The target is a bacterial glutathione S-transferase: MSKIYHIIKAQDWKEAQKVGTYAPESLKNEGFIHFSKADQILGVANSFYKNQNDLLILRVDPDKLKAELKIEPPLEAPMSGVLFPHLYGELNLDAVEGSVNFTMNEDGLFELPADLIG

The starting minibinder is: SIPYFDLSAGKKLSPKDVVEFIHSIASQFATELERLLKNGEVKEDKNVEKARRIIKERSRKANEPKETPEEYYKLARETRDDLAEVFKKIKAQ

Folding the sequences together gives this model.
């Protein structure tokens, strides 16, 4: 199964590594953690992360996830035919293959890091 | 049209935002149901009636105050899932 990706603040990733698991607020509030396929990252970043600094992208192996992963439509567009990965539980950190810095270019738009794809 | 983005992937939504979200889910299913019926792709049956009942009930329930944000999101998720399930049955006629 293709790798899936998660945009995270560097401080939140540091705290997750200290605790030994990642359980963001969306897990409590929405019941799942938001993930992206490779071709969905920039759309999410430019829509929701503009002007945010100190971001990382986590590359995750879905075959190593302990919680249930559902590939399902976004809540706001159930009829769109577009599907996103949603993880219904905590992210076990041994499923994380790596992290890369994620920054905007000189024009204020996010670009995929050259070292994102494994 | 516009690429769909997972809402709240990078932003915490207010309860008002999630209520509007629930209404939008219900409206999108209602619009699609009307289209299917008007075009003759499906006929009136018990599942079409059930879909209309869910749309109405969830829109009304969304307007009832909840104590926690989690309750609003749960309703949104249930509305999407319940309507998707009944639409499978409608399209299988």
């Amino acid at each position: 199964m293709s790798k899936i990706y998660h945009i995270i603040k560097a401080q939140d990733w540091k705290e997750a590594q200290k605790v030994g698991t990642y359980a963001p607020e969306s897990l409590k509030n929405e019941g799942f953690i938001h993930f992206s396929k490779a071709d969905q990252i920039l759309g999410v970043a430019n829509s929701f992360y503009k002007n945010q600094n100190d971001l990382l992208i986590l590359r995750v192996d879905p075959d190593k996830l302990k919680a249930e992963l559902k590939i399902e439509p976004p809540l706001e567009a159930p009829m769109s035919g577009v599907l996103f990965p949603h993880l219904y539980g905590e992210l076990n950190l041994d499923a994380v293959e790596g992290s890369v810095n994620f920054t905007m270019n000189e024009d204020g738009l996010f670009e995929l890091p050259a070292d994102l794809i494994g | 049209s516009i690429p769909y983005f997972d809402l709240s992937a990078g932003k915490k939504l207010s309860p008002k935002d999630v209520v509007e979200f629930i209404h939008s889910i219900a409206s999108q299913f209602a619009t699609e149901l009307e289209r299917l019926l008007k075009n003759g792709e499906v006929k009136e049956d018990k599942n079409v009636e059930k879909a209309r009942r869910i749309i109405k009930e969830r829109s009304r329930k969304a307007n009832e105050p909840k104590e926690t944000p989690e309750e609003y999101y749960k309703l949104a998720r249930e509305t999407r899932d319940d309507l998707a399930e009944v639409f499978k049955k409608i399209k299988a006629q």

All structures and outcomes here come from comparing computed models, and none is measured.

## K12S

What is K12S likely to do to binding, given that the binder's loop residue Lys12 forms a salt bridge with the target's Glu25?

Likely nothing, so the starting design remains the incumbent. Ser12 only grazes the target's Glu25 and Asn29, which suggests that the salt bridge contributes little.

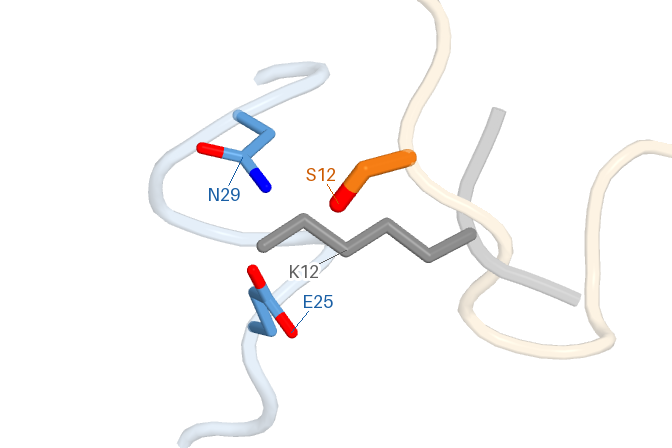
K12S is shown with the old side chain in gray, the new one in orange and the target's Glu25 and Asn29 in blue. Dashes in these pictures mark polar contacts in a single prediction; the text goes by what most predictions agree on, which may be fewer bonds.

## E70L

Glu70, in the binder's third helix, touches the target's Asn29 and pairs with its Lys28. Is binding tighter, looser or the same with E70L?

Tighter, by prediction, and this mutant becomes the incumbent. Leu70 rests against the target's Glu30 and makes a backbone-to-backbone hydrogen bond with its Asn29. An uncharged side chain may sit more easily beside acidic Glu30.

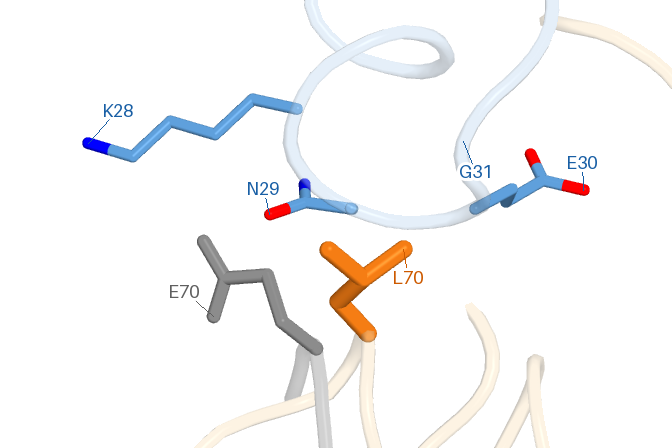
E70L is shown with the target's Lys28, Asn29, Glu30 and Gly31.

## P69L

Does P69L, which replaces a third-helix proline lying against the target's Asn29, enhance affinity over the incumbent?

Yes, predicted affinity rises, and the replacement is kept. Leu69 touches the same residue, while the backbone of the binder's Asp6 gains a hydrogen bond to the target's Glu76. The local contacts do not explain the gain.

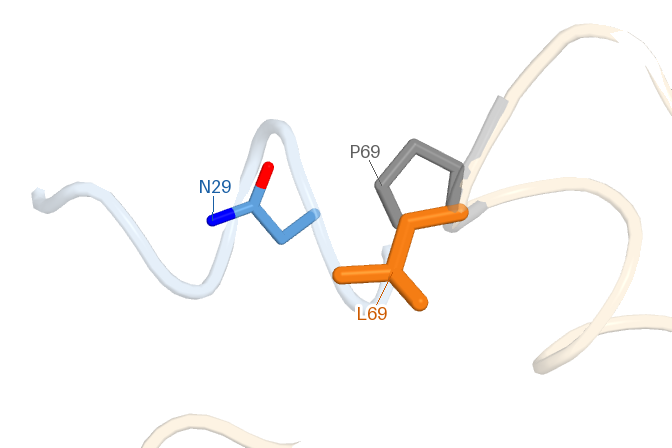
P69L appears beside the target's Asn29.

## I25W

Ile25, in the binder's first helix, leans on the target's Leu75. Would the binder hold on more firmly with I25W?

No, less firmly in the model, so Ile25 stays. Trp25 touches the target's Leu75 and Pro78 and hydrogen-bonds to the Leu75 backbone, but the binder's Gln28 and Ala76 lose contacts. The large ring probably crowds its neighbors.

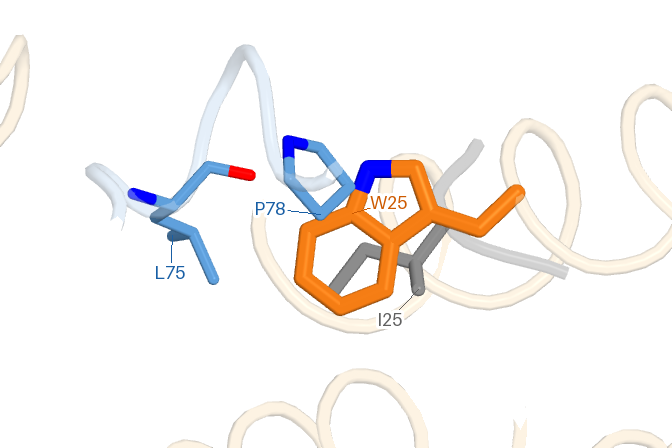
I25W is drawn with the target's Leu75 and Pro78.

## F5I

The binder's loop residue Phe5 only brushes the target's Pro74, Glu76 and Phe84. Would binding be better or worse after F5I?

Neither, it is expected to be similar, and the incumbent stands. Ile5 meets the target's Gly43, while the binder's Asp6 loses its backbone hydrogen bond to Glu76. These changes may cancel.

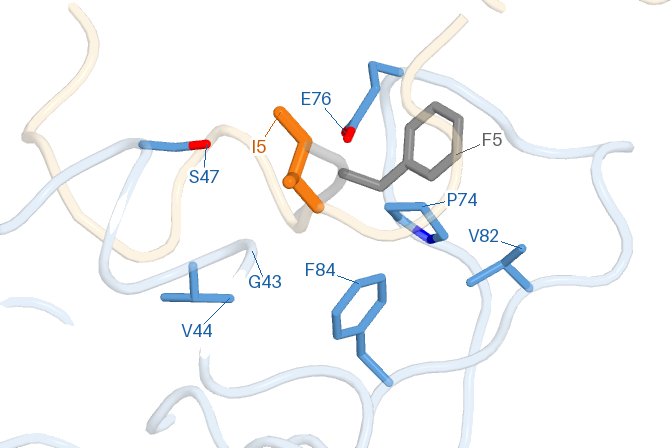
F5I is shown among target residues including Gly43, Pro74, Glu76 and Phe84.

## L70K

The binder's Leu70 now lies against the target's Asn29 and Glu30, with a backbone hydrogen bond to Asn29. If we swap in L70K, does the binder hold on any differently?

Yes, it is predicted to lose hold, so leucine stays. Lys70 scarcely reaches the target's Lys28 and Asn29. Both charged residues trail leucine here, suggesting that nonpolar packing matters more than charge pairing.

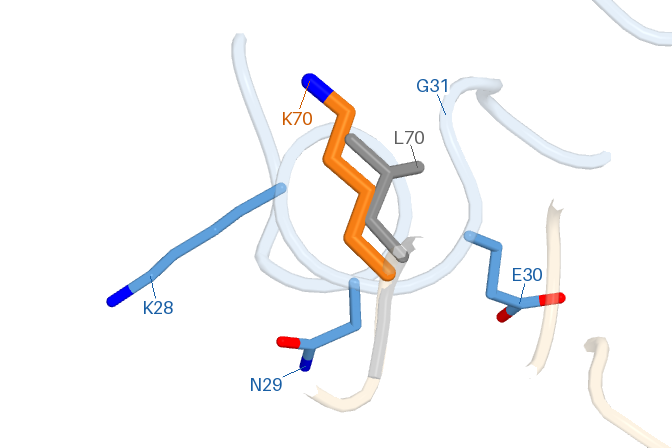
L70K appears with the target's Lys28 through Gly31.

## Y73H

What is Y73H likely to do to binding, when Tyr73 in the binder's third helix contacts the target's Glu30 and Leu75?

Likely enhance it, according to the model, and this mutant becomes the incumbent. His73 keeps the Glu30 contact but loses Leu75. The smaller ring may fit better, though the contacts offer no clear explanation.

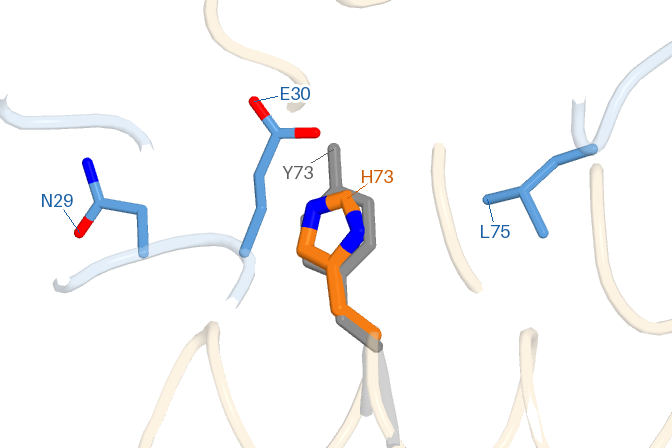
Y73H is drawn with the target's Asn29, Glu30 and Leu75.

## R80L

Arg80, in the binder's third helix, forms a salt bridge with the target's Glu72, hydrogen-bonds to its Pro73 backbone and touches its Pro78. What is the verdict on R80L: tighter, looser or the same?

About the same, as computed, so Arg80 stays. Leu80 nestles against the target's Pro73, Leu75 and Pro78. The binder's Arg77 takes over the bonds to Glu72 and Pro73, which may offset the loss.

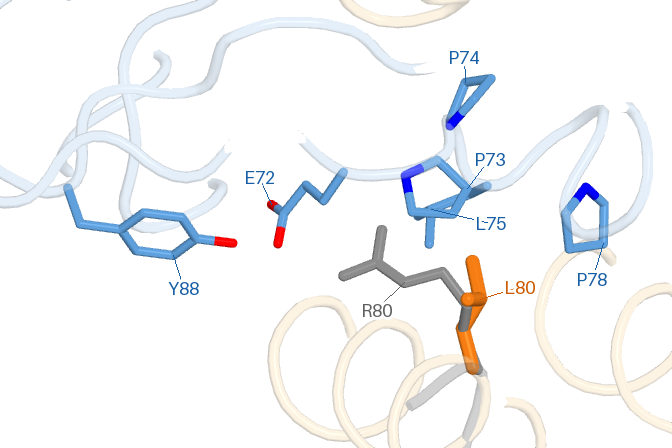
R80L is shown with target residues including Glu72, Pro73, Leu75 and Pro78.

## F29V

Phe29, in the binder's first helix, covers the target's Pro78 and Met79. Does the F29V mutant show enhanced affinity over the incumbent?

No, its predicted affinity is diminished, and it is dropped. Val29 hardly reaches Met79, although the binder's Phe87 now touches that residue. Valine seems too short for this nonpolar patch.

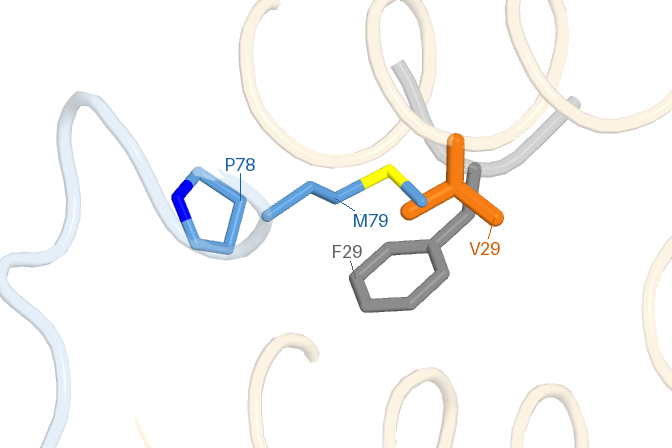
F29V appears beside the target's Pro78 and Met79.

## L70P+A76Y

In the binder's third helix, Leu70 contacts the target's Asn29 and Glu30, and Ala76 its Leu75. With L70P+A76Y, would the binder hold on more firmly?

No, far less firmly by prediction, and neither replacement is kept. Pro70 touches Asn29 without the backbone hydrogen bond. Tyr76 hydrogen-bonds to the Leu75 backbone, but the binder's Ile25, Gln28 and Phe29 lose contacts. Proline's missing amide hydrogen or tyrosine's bulk could be responsible.

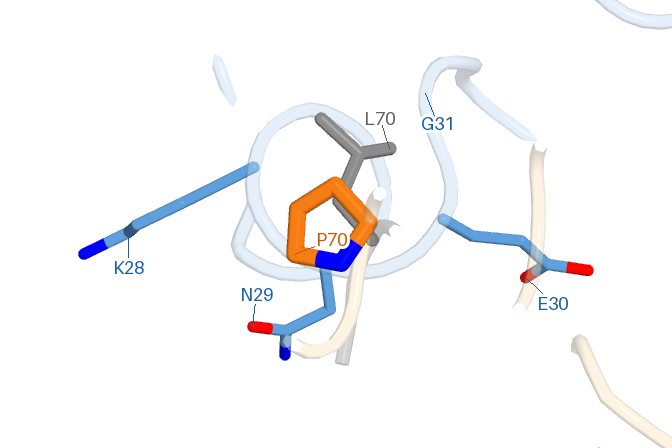
L70P is drawn with the target's Lys28 through Gly31.

## G10Y+R80I

The binder's loop residue Gly10 skims the target's Phe48 and Tyr49, while Arg80 engages the target's Glu72, Pro73 and Pro78. Would binding be better or worse after G10Y+R80I?

Better, the model predicts, and both replacements carry forward. Tyr10 settles against the target's Val44, Phe48 and Tyr49, and Ile80 against its Leu75 and Pro78, while the binder's Arg77 pairs with Glu72. Added nonpolar contact plausibly helps, but neither replacement is tested alone.

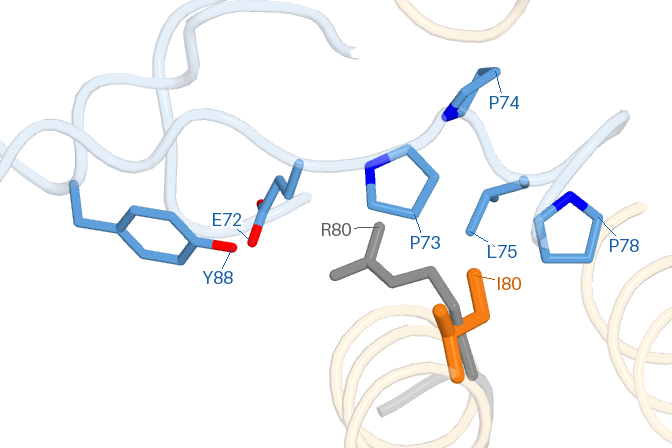
R80I is shown with target residues including Glu72, Pro73, Leu75 and Pro78.

## A9L

Ala9, in the binder's loop, sits against the target's His34. Does swapping in A9L change the binder's hold?

Yes, the modelled hold weakens, so alanine stays. Leu9 keeps His34 and reaches the target's Val44 and Tyr49, but the binder's Tyr10 loses Val44. The neighboring side chains may compete for space.

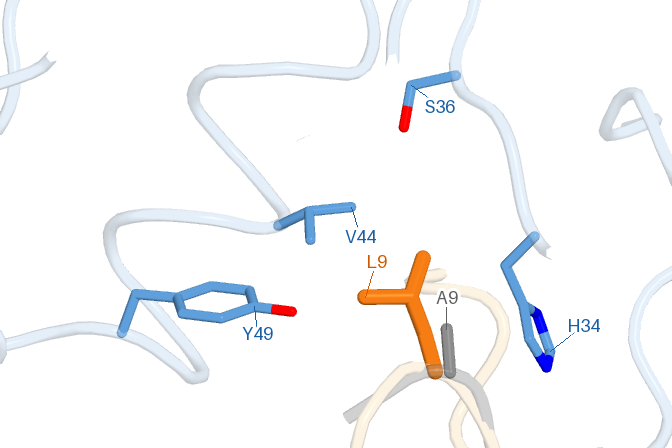
A9L appears with the target's His34, Ser36, Val44 and Tyr49.

## R77V

Arg77, in the binder's third helix, now holds the salt bridge to the target's Glu72 and a hydrogen bond to its Pro73 backbone. What is R77V likely to do to binding?

Likely diminish it greatly, by prediction, and the incumbent stands. Val77 makes only glancing contact with the target's Phe32, Glu72, Leu75 and Tyr88. With the binder's Arg80 already replaced, there is probably nothing to take over these bonds.

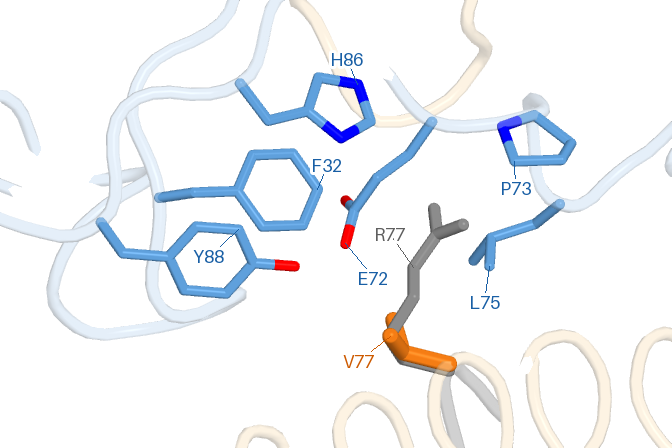
R77V is drawn with target residues including Phe32, Glu72, Pro73 and Tyr88.

## F29I+H73Y

The binder's Phe29 rests on the target's Pro78 and Met79, and His73 on the target's Glu30. Does F29I+H73Y make binding tighter, looser or the same?

Far looser in the model, so both are discarded. Tyr73 regains the target's Leu75, while Ile29 keeps only Met79. Earlier mutants disfavor both tyrosine at 73 and a smaller residue at 29, so each may contribute.

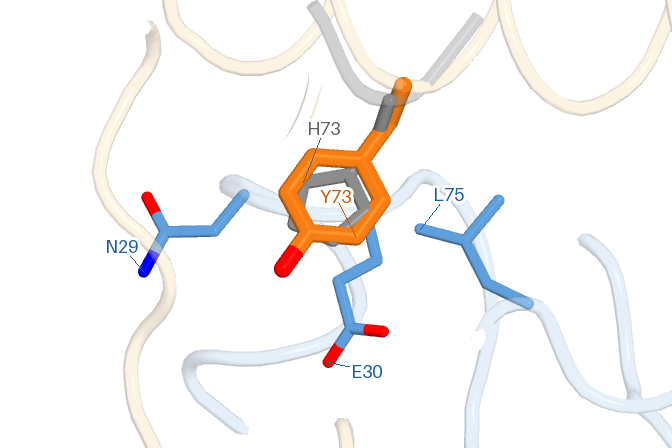
H73Y is shown with the target's Asn29, Glu30 and Leu75.

## Q28R

Does Q28R, which replaces a first-helix glutamine touching the target's Pro78, enhance affinity over the incumbent?

No, predicted affinity falls sharply, and Gln28 stays. This mutant cannot be placed reliably on the target, so there are no trustworthy contacts to explain the result.

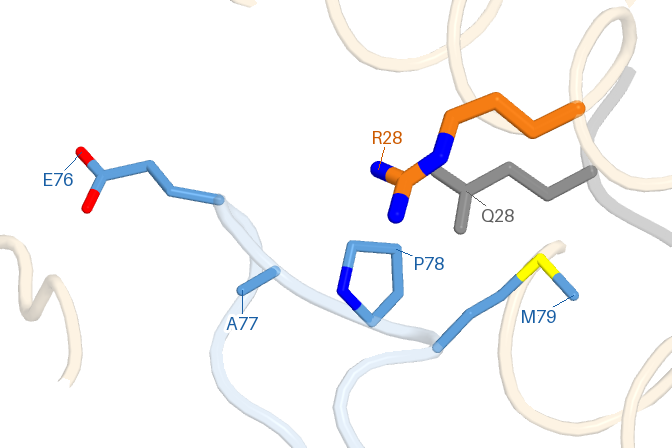
Q28R appears with the target's Glu76, Ala77, Pro78 and Met79.

## S8K

Ser8, in the binder's loop, hydrogen-bonds to the target's Glu30. Would a binder carrying S8K hold on more firmly?

No, it is expected to hold less firmly, and serine stays. Lys8 loses that bond and merely brushes the target's Phe48. A short hydroxyl side chain apparently suits this spot better than a long, positive one.

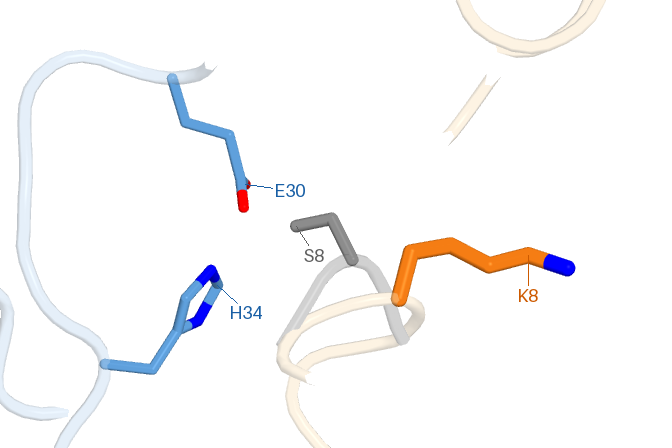
S8K is drawn with the target's Glu30 and His34.

## D6N

The binder's loop residue Asp6 hydrogen-bonds to the target's His34 and His86 and lies against its Phe84. Would binding be better or worse after D6N?

Worse, the model suggests, so Asp6 remains. Asn6 keeps His34 and Phe84 and gains a backbone hydrogen bond to the target's Glu76, but loses His86. Bridging the histidines probably needs a carboxylate, in which either oxygen can accept a hydrogen bond.

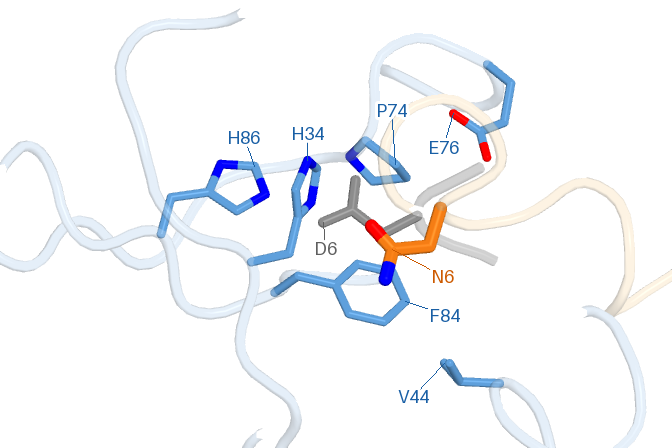
D6N is shown with target residues including His34, Glu76, Phe84 and His86.

## D6G+F29M

The binder's Asp6 links the target's His34 and His86, and Phe29 spans the target's Pro78 and Met79. If we swap in D6G+F29M, does the binder hold on any differently?

Yes, its predicted hold is far weaker, and the incumbent stands. Gly6 loses the histidine bonds, Met29 touches only Met79, and the binder's Tyr4 loses the target's Ala77, Ser80 and Val82. Glycine may loosen the loop, but the replacements' effects cannot be separated.

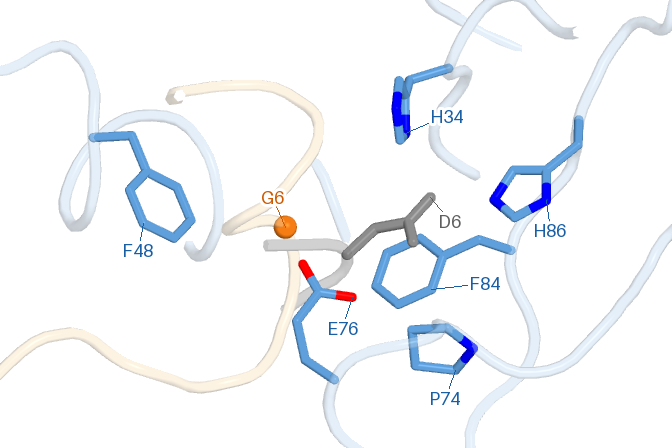
D6G appears with target residues including His34, Phe48, Glu76 and His86.

## What the target wants

The overall best design carries G10Y+P69L+E70L+Y73H+R80I and is predicted to bind far better than the start, with a confidently modelled interface.

Its sequence is: SIPYFDLSAYKKLSPKDVVEFIHSIASQFATELERLLKNGEVKEDKNVEKARRIIKERSRKANEPKETLLEYHKLARETIDDLAEVFKKIKAQ

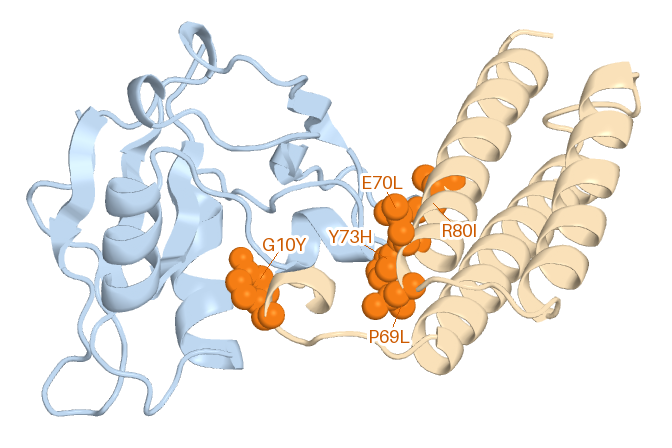
The whole final complex is shown with the target in pale blue, the binder in pale orange and the side chains that differ from the start as orange spheres.

In the binder's loop, the predictions favor aspartate at 6 for the target's His34 and His86, serine at 8 for its Glu30, and a small residue at 9. Tyrosine at 10 covers the target's Val44, Phe48 and Tyr49, though its benefit appears only alongside isoleucine at 80.

In the first helix, they favor Ile25, Gln28 and aromatic Phe29 around the target's Pro78 and Met79. In the third, they favor leucines at 69 and 70 and histidine at 73 along the target's Asn29 and Glu30. They also favor an arginine paired with the target's Glu72, and position 80 can be nonpolar when Arg77 fills that role.

The predictions argue against extra bulk at binder positions 9 and 25, a smaller side chain at 29, lysine at 8, arginine at 28, either charge at 70, and the loss of Asp6 or Arg77.